# Fitting an antibody Fv to the tyrosines and charges of YqjI

The site on YqjI, a transcriptional regulator from Eubacteriales, posed a mixed chemical problem. Its helices offered tyrosine rings and a proline for nonpolar packing, but set them among acidic and basic side chains, with strands nearby whose backbone could form hydrogen bonds. A binder had to cover the rings without leaving polar groups buried and unpaired.

Target sequence: MANRNLYRIEMLILKVLEEDDCYGYQLTQTIKEKTGGQIVLKEGTLYPVLYRLLDQGFITDRKELVGRRQTRVYYHLEPAGKEHLDKLIEDYYGLVDAIQCILGSR

Starting Fv: VH: QVQLVQSGAEVKKPGSSVKVSCKASGGTISEYGISWVRQAPGQGLEWMGGIFPIFDSTNYAQKFQGRVTITADESTSTAYMELSSLRSEDTAVYYCARQDAELGVPTGFDIWGQGTMVTVSS VL: DIQMTQSPSTLSASVGDRVTITCRASQSILSMVAWYQQKPGKAPKLLIYKASSLQSGVPSRFSGSGSGTEFTLTISSLQPDDFATYYCQQYFSYPYTFGGGTKVEIK

Predicted starting complex, target first:
């Protein structure tokens, strides 16, 4: 998968988790809804990013029984993840501002 | 427990197509990935492609792109793999296999079908 | 495509031996690796996922380790039921790929 977006996918994931713990498909749905369908994360992109965030200690997971004997894993933003999120946001707007220097005012 | 039950063995001529079914017994396929993996006699395992219905995602190995079609019917909990333009080197056992993501991290293939032997000969 | 290089291709061992099988990925795959056991005429059986997580129902003599590019499957004390072919597999990115297999044979 060749992703050349101006934004880091983990920024979107961490931002959603800042508001509520979510399971994987819920993250995809939330991002899709909030972006009006512009950004849809599929499993092949979503889960490697979640693996990395877990490994880095930026999020944790927990198993929950949902309904009758169905288990889902919810992700939770940790304090280190919040710090990382804040830096990702800063970097994103810094890039936008830099590019705007060429493109000019709208 | 969930079992994956595949359609029976097939003997095919070169140039024809085969469609193998994979039914999830005792469960559903909508929240899982279903992949197709083949194994030629005496050879290793080869991933052909897979489908993740809840994500509306279908992916194929480049080697099979254009010859393989993988679909799922959520109402019958059945996945299908169709391979066209068959050649003798397509003789293999074809497995369907489930990938669970509900445990919060995609696993490998935790449930496998029994396999479907497809023999391609004149 | 991510290559999974598995070694050795064949391994002769006796009951009770400690058996180690290795798998190298051509790029980092984090911990997104699984190990399978396959006996003749049977479908593969998942042993280990996430590099080191033991699948339910698998004996504790099986263990996995590694991250990034190098991974190991270990059988601490080989039993008669363990003579089989073993495969590693990455599920980090499409296309998913398997190692070439390691046949564990009786010495």
């Amino acid at each position: 998968m060749a992703n050349r977006n101006l934004y880091r996918i983990e920024m979107l994931i961490l931002k959603v988790l800042e508001e509520d713990d979510c399971y994987g498909y819920q993250l995809t749905q939330t991002i899709k809804e909030k972006t009006g369908g512009q950004i849809v994360l599929k499993e092949g992109t979503l889960y490697p990013v979640l693996y990395r965030l877990l490994d880095q200690g930026f999020i944790t997971d927990r198993k929950e029984l949902v309904g009758r004997r169905q288990t889902r894993v919810y992700y939770h933003l940790e304090p280190a993840g919040k710090e990382h999120l804040d830096k990702l946001i800063e970097d994103y707007y810094g890039l936008v501002d830099a590019i705007q220097c060429i493109l000019g005012s709208r | 427990q969930v079992q994956l039950v595949q359609s029976g063995a097939e003997v095919k001529k070169p140039g024809s197509s085969v469609k193998v079914s994979c039914k999830a017994s005792g469960g559903t396929i909508s929240e899982y990935g279903i992949s197709w993996v083949r194994q030629a006699p005496g050879q290793g395992l080869e991933w052909m492609g897979g489908i993740f219905p809840i994500f509306d995602s279908t992916n194929y190995a480049q080697k099979f792109q254009g010859r393989v079609t993988i679909t799922a019917d959520e109402s019958t909990s059945t996945a299908y793999m169709e391979l066209s333009s068959l050649r003798s080197e397509d003789t293999a056992v074809y497995y369907c296999a489930r990938q669970d993501a509900e445990l919060g991290v995609p696993t490998g293939f935790d449930i496998w079908g029994q396999g479907t032997m497809v023999t391609v000969s004149s | 495509d991510i290559q999974m290089t598995q070694s050795p291709s064949t391994l002769s061992a006796s009951v009770g031996d400690r058996v180690t099988i290795t798998c190298r990925a051509s790029q980092s795959i984090l911990s997104m690796v699984a190990w399978y056991q396959q006996k003749p005429g049977k479908a593969p059986k998942l042993l280990i996922y996430k590099a080191s997580s033991l699948q339910s129902g698998v004996p504790s003599r099986f263990s996995g380790s590694g991250s990034g590019t190098e991974f190991t499957l270990t059988i601490s004390s080989l039993q008669p039921d363990d003579f089989a072919t073993y495969y590693c597999q990455q599920y980090f990115s499409y296309p998913y790929t398997f190692g070439g297999g390691t046949k564990v044979e009786i010495k």

All structures and binding outcomes here were computed, not measured. Numbering runs sequentially along each chain. Binder residues are marked VH or VL, and unmarked residues belong to the target.

In the starting model, CDR-H2 lay against Y25, E43 and Y47, CDR-H3 reached the strand around T71 and V73, and the VL loops met P48 and Y51. Each mutant was compared with the parent, the best design up to that point.

## VH F55V

With VH F55V, predicted binding deteriorated sharply. The CDR-H2 phenylalanine had packed against Y25, K42, E43, L46 and Y47, whereas the mutant could not be placed reliably on the target. Valine, short and branched, probably could not span that surface.

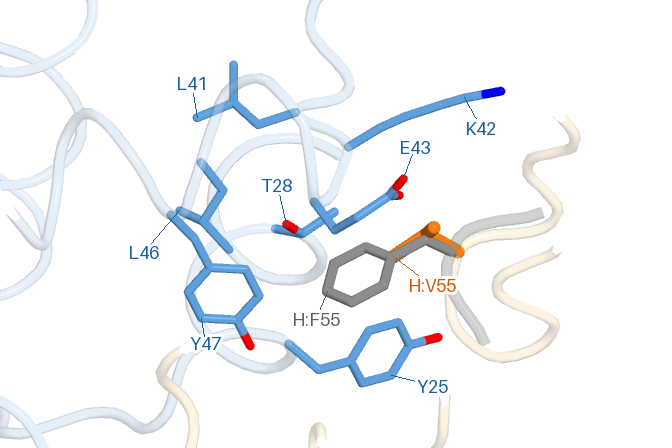
VH F55V laid onto the parent's pose near Y25, E43, L46 and Y47, with the old side chain gray, the new one orange and target residues blue. In every panel, a dashed line is a polar contact in that particular model; the description keeps to bonds found in a majority of the models.

## VH D56S and VH E102R

The binder with VH D56S and VH E102R was predicted to be comparable to the parent, which was retained. Serine kept the CDR-H2 hydrogen bond to K42, a backbone contact. In CDR-H3, arginine gave up the glutamate's hydrogen bonds to Q70 and the V73 backbone, and brought a positive charge close to R72. The contacts did not explain why this cost so little.

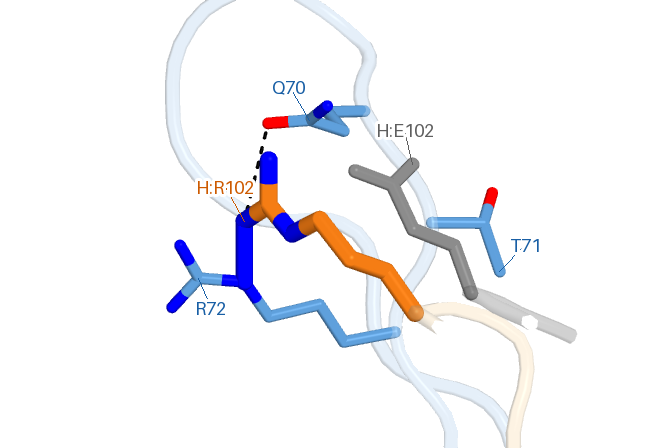
VH E102R with Q70, T71 and R72.

## VL S31D

In the VL S31D mutant, predicted recognition of the target was far poorer. The CDR-L1 serine had only grazed Y51, yet with aspartate no dependable pose emerged. A carboxylate may have been costly to shield from water there, but so light a contact did not account for the loss.

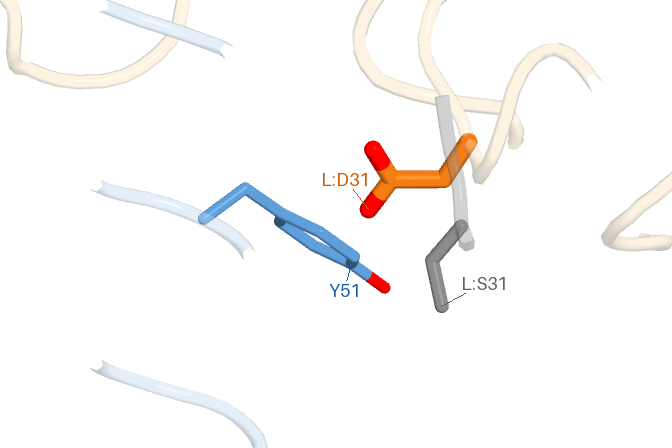
VL S31D beside Y51.

## VL M32R

Predicted binding held with VL M32R, and the parent stayed. The CDR-L1 methionine had covered P48 and Y51, while arginine, whose long side chain can also lie along a ring, kept only Y51. VH V105 gained packing with Y47, VL L30 with D55 and VL F92 with Y51. Meanwhile VH G104 lost its backbone hydrogen bond to Y75, and VL K50 left Y51. These changes may have cancelled out.

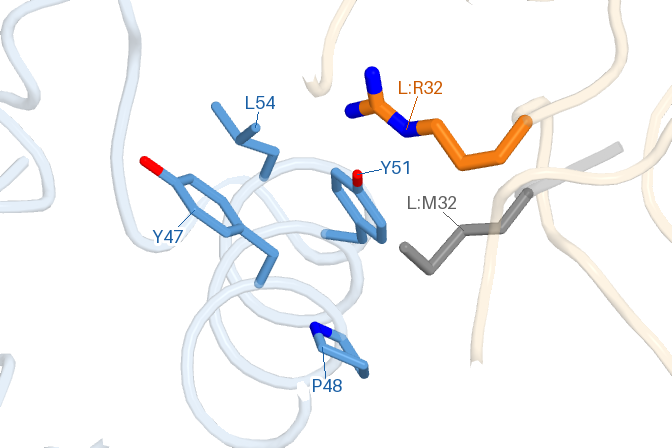
VL M32R with Y47, P48, Y51 and L54.

## VH I54L and VH E102Y

For VH I54L with VH E102Y, predicted binding was essentially unchanged, and neither was kept. Leucine rested on Y25 as isoleucine had. Tyrosine replaced the glutamate's hydrogen bonds to Q70 and V73 with packing against T71 and R72, apparently an even trade in this pose.

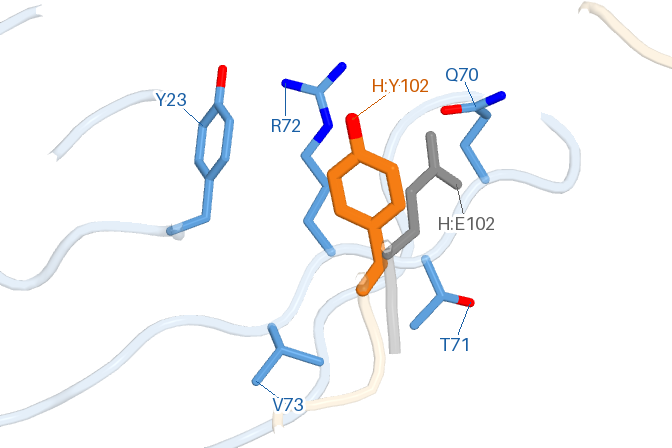
VH E102Y with Y23, Q70, T71, R72 and V73.

## VH I54F and VL L30F

The binder with VH I54F and VL L30F was predicted to be weaker than the parent. VH F54 still met Y25, and VL F30 packed on R52 and D55, where the leucine had only brushed P48, Y51 and R52.

Elsewhere, VH N59 gained a hydrogen bond to E43, VL K50 a salt bridge with D61, and VL F92 contact with Y51. However, VH F55 lost Y25, VL M32 lost P48 and VL K50 lost Y51. The added rings may have displaced useful packing, though neither could be blamed individually.

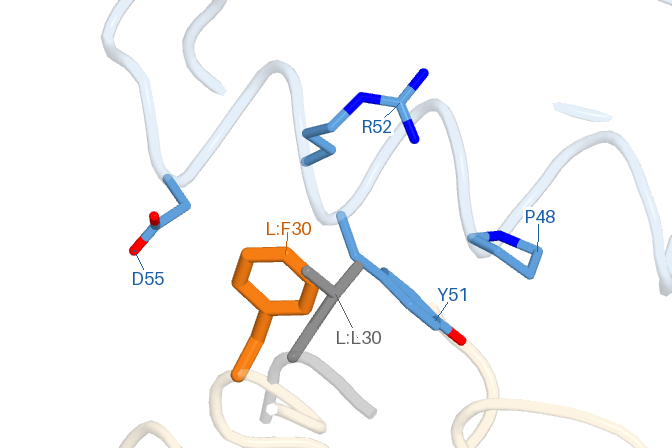
VL L30F with P48, Y51, R52 and D55.

## VL F92I

In the VL F92I mutant, predicted recognition improved, and it became the parent. The CDR-L3 phenylalanine had packed on P48, which isoleucine scarcely reached. VL M32 also lost P48, and VH E31 lost its salt bridge with R72. These losses did not explain the gain, although they suggested that those contacts were dispensable.

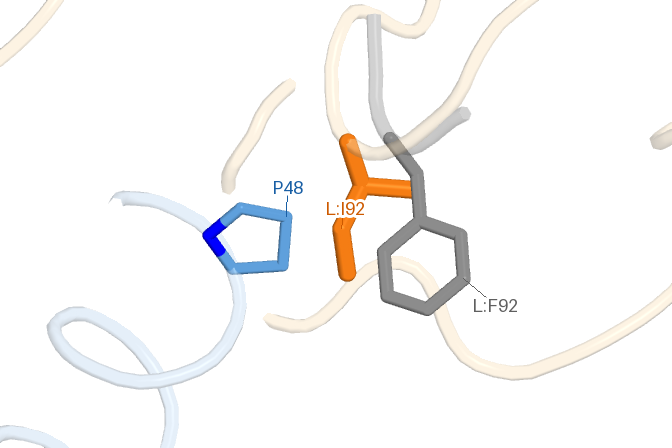
VL F92I beside P48.

## VH F55M and VH L103Q

Predicted binding worsened greatly with VH F55M and VH L103Q, and no reliable pose remained. In the current parent, VH L103 of CDR-H3 packed on Y23 and R72 and made a backbone hydrogen bond with G24. Glutamine made that position polar, while methionine replaced the flat VH F55 ring with a flexible chain. Losing the ring could have been enough, given the valine result, but the effects were not separated.

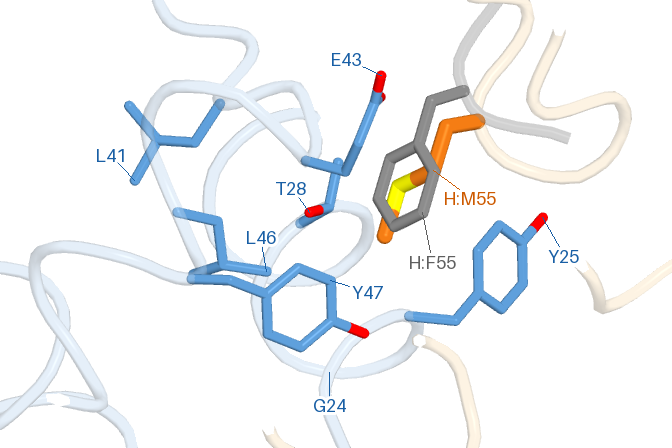
VH F55M with surrounding residues including Y25, E43, L46 and Y47.

## VH F52M and VH L103M

With VH F52M and VH L103M, predicted binding deteriorated markedly. In CDR-H2, VH M52 still packed on E43, as the phenylalanine had. VH M103 only skimmed Y23, Y47, Q70 and R72, without the leucine's packing or its backbone bond to G24. A loosened CDR-H3 was a plausible cause, though the missing VH F52 ring may also have mattered.

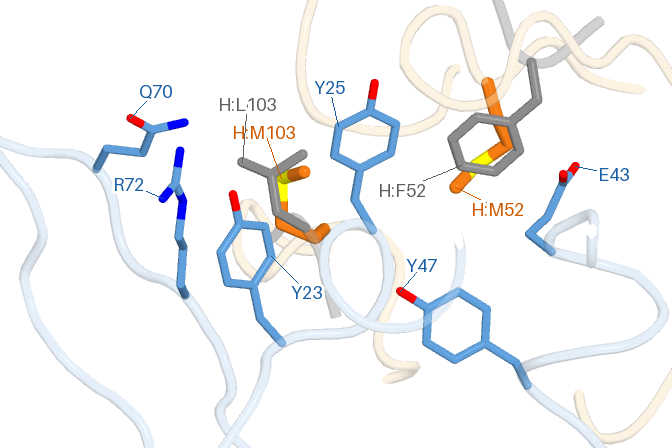
VH L103M and VH F52M with Y23, Y25, E43, Y47, Q70 and R72.

## VL Y91K and VL Y94H

The binder with VL Y91K and VL Y94H was predicted to match the parent roughly, and was not adopted. Lysine, like the CDR-L3 tyrosine it replaced, made only glancing contact with Y51. Histidine lost the VL Y94 hydrogen bond to E43 and sat loosely by E43 and G44, while VH P106 came off Y47. Neither tyrosine appeared essential in this setting.

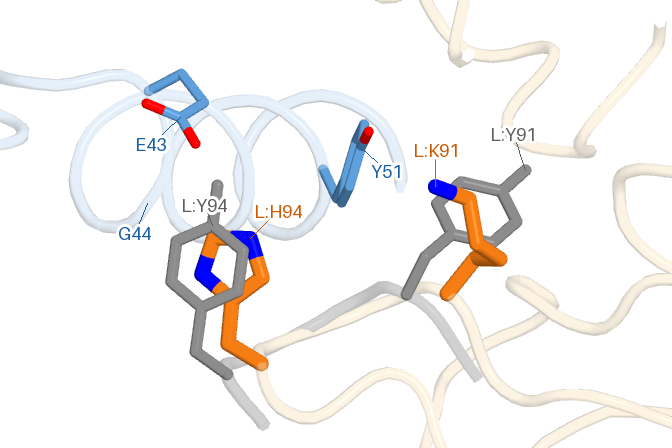
VL Y94H and VL Y91K with E43, G44 and Y51.

## VH F55L

In the VH F55L mutant, predicted recognition was much poorer. The phenylalanine's packing on Y25, K42, E43, L46 and Y47 gave way to an uncertain pose. Leucine is larger than valine and still hydrophobic, so this patch seemed to need the breadth and flatness of a ring.

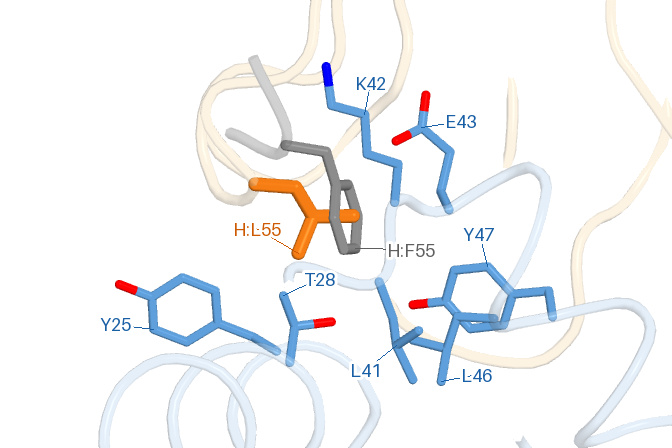
VH F55L with Y25, T28, L41, K42, E43, L46 and Y47.

## VH I54R, VH F55L, VH N59Q and VH V105P

Predicted binding fell steeply with VH I54R, VH F55L, VH N59Q and VH V105P, leaving no trustworthy pose. In the parent, VH I54 had packed on Y25 and VH N59 had grazed E43. VH V105 had packed on Y51, V73 and Y75, with a backbone hydrogen bond to Y75 that proline, lacking an amide hydrogen, might disrupt. Since VH F55L alone had caused a large drop, little could be concluded about the other mutations.

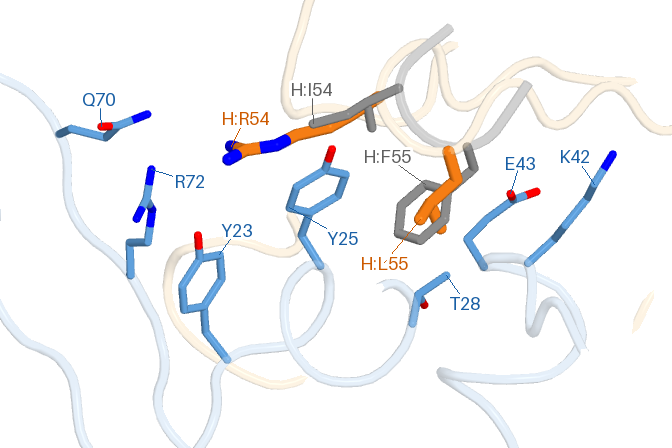
VH F55L and VH I54R with nearby residues including Y23, Y25, E43 and R72.

## VH F52I, VL L30E, VL K50R and VL Y94F

For VH F52I, VL L30E, VL K50R and VL Y94F together, predicted binding deteriorated severely, and the Fv found no convincing placement. The mutations removed the VH F52 ring from E43 and the hydroxyl that let VL Y94 hydrogen-bond to it. They also put an acid where VL L30 had packed on Y51 and R52, and enlarged VL K50 of CDR-L2, which had rested on Y51. No single cause could be assigned.

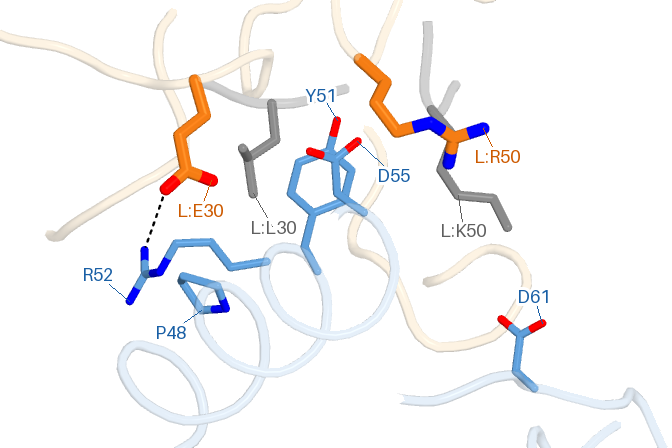
VL L30E and VL K50R with P48, Y51, R52, D55 and D61.

## VH F52R

The binder with VH F52R was predicted to be far weaker than the parent. The phenylalanine had packed against E43, and although arginine offered the opposite charge to that glutamate, no reliable pose resulted. Together with the methionine and isoleucine mutants, this suggested that the ring's shape mattered here, perhaps also in supporting CDR-H2.

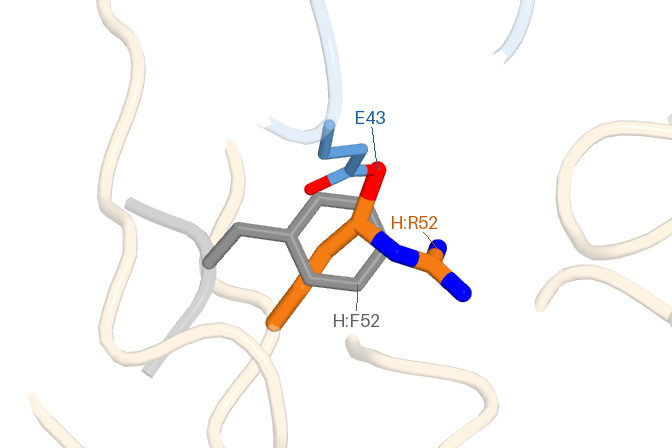
VH F52R beside E43.

## VH A101K and VH L103T

In the mutant with VH A101K and VH L103T, predicted recognition improved greatly, and it became the parent. The CDR-H3 alanine had hardly reached Y47, whereas lysine packed on that ring and formed a salt bridge with E43. Threonine exchanged the leucine's contacts with Y23, G24 and R72 for a backbone hydrogen bond to T71.

The pose shifted as well. VH F55 and VH E102 gained packing on G24, and VH E102 bonded to the Y25 backbone. VH F55 and VH D56 let go of K42, and VH P106 left Y47. Lysine's nonpolar stem and charged tip plausibly suited the adjacent ring and acid, but neither mutation was tested alone.

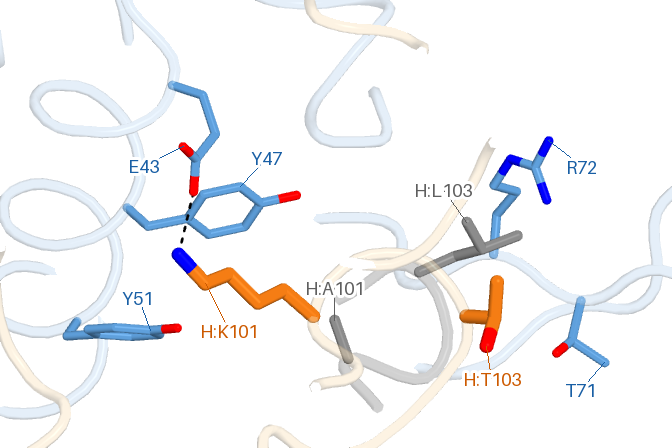
VH L103T and VH A101K with E43, Y47, Y51, T71 and R72, the old binder laid onto the new pose.

## VL V33L and VL I92Y

Predicted binding stayed about level with VL V33L and VL I92Y, so the parent was retained. VL position 33, in CDR-L1, made no consistent target contact with either side chain. VL Y92 packed on P48, Y51 and R52 and hydrogen-bonded to R52, where isoleucine had merely brushed P48 and Y51. The contacts left the lack of benefit unexplained.

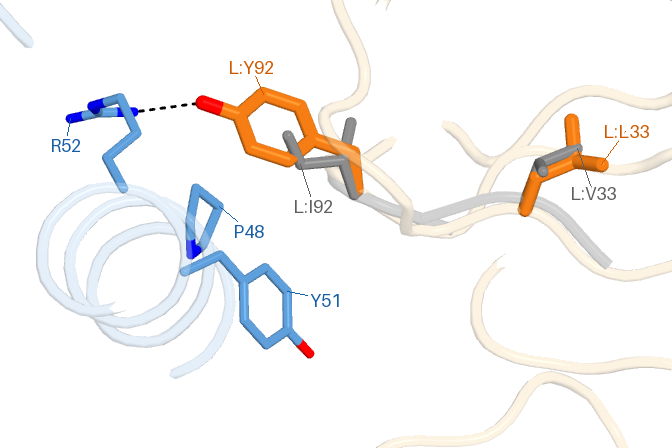
VL I92Y and VL V33L with P48, Y51 and R52.

## VH E102Y, VL V33L, VL I92Y and VL S93I

With VH E102Y, VL V33L, VL I92Y and VL S93I, predicted binding improved, and all four were carried forward. VH E102 had packed on G24 and Y47 and hydrogen-bonded to Y47 and the Y25 backbone. Tyrosine instead packed on Y23, Y25 and R72 and hydrogen-bonded to R72, keeping the backbone bond with V73.

VL I93 packed on P48, which the CDR-L3 serine had only grazed. VL Y92 again engaged P48, Y51 and R52, and VL L33 made no steady contact. VH S57 and VH K101 gained packing on E43, while VH F55 lost L46.

Because VL V33L and VL I92Y had been neutral as a pair, the gain probably required VH E102Y, VL S93I or both. VH E102Y had brought no gain alongside VH I54L, so any benefit from it may have depended on the shifted pose.

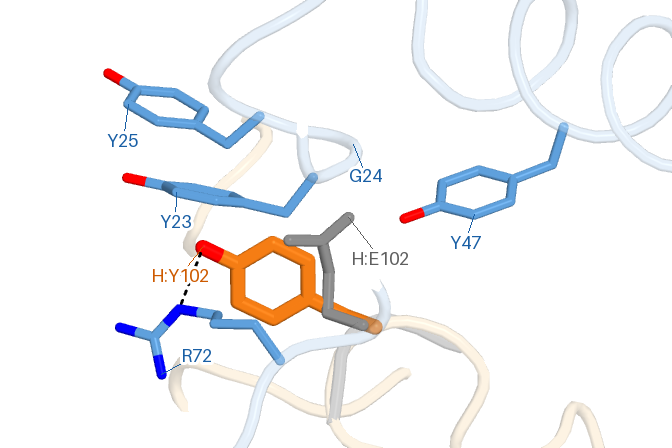
VH E102Y with Y23, G24, Y25, Y47 and R72.

## The resulting Fv

That mutant was the best design, with a confidently modelled interface and far better predicted binding than the start. It differed from the start by VH A101K, VH E102Y, VH L103T, VL V33L, VL F92Y and VL S93I.

Final Fv: VH: QVQLVQSGAEVKKPGSSVKVSCKASGGTISEYGISWVRQAPGQGLEWMGGIFPIFDSTNYAQKFQGRVTITADESTSTAYMELSSLRSEDTAVYYCARQDKYTGVPTGFDIWGQGTMVTVSS VL: DIQMTQSPSTLSASVGDRVTITCRASQSILSMLAWYQQKPGKAPKLLIYKASSLQSGVPSRFSGSGSGTEFTLTISSLQPDDFATYYCQQYYIYPYTFGGGTKVEIK

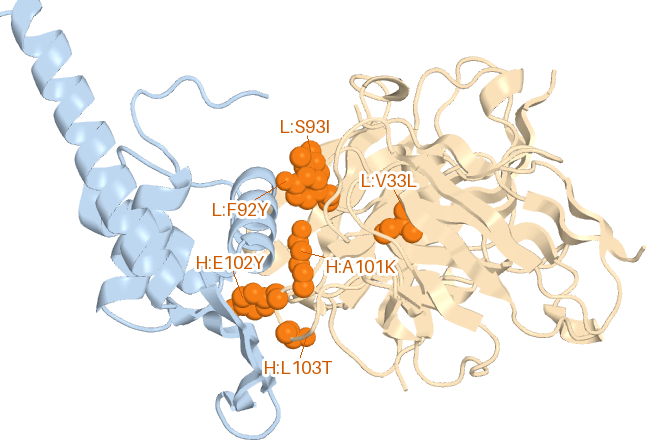
The whole final complex, with the target pale blue, the binder pale orange and side chains that differ from the start as orange spheres.

## What the predictions favored at this site

The clearest preference was for phenylalanine at VH 55, against Y25, E43 and Y47, and at VH 52, against E43. Every mutant lacking either ring had much weaker predicted binding.

In CDR-H3, the predictions favored lysine at VH 101, reaching across Y47 to E43, together with threonine at VH 103, making a backbone bond to T71. VH S57 and VL Y94 supplied hydrogen bonds to E43, though the latter seemed replaceable. The best combination also placed tyrosine at VH 102 among Y23, Y25 and R72, and covered P48, Y51 and R52 with nonpolar and aromatic side chains at VL 30, 32, 92 and 93.

The predictions argued against aliphatic replacements at VH 55, arginine at VH 52, aspartate at VL 31, and phenylalanines at VH 54 and VL 30 together. Extra contacts alone did not ensure a predicted gain, and a positive charge near E43 accompanied one only when it came from CDR-H3 with both CDR-H2 rings intact.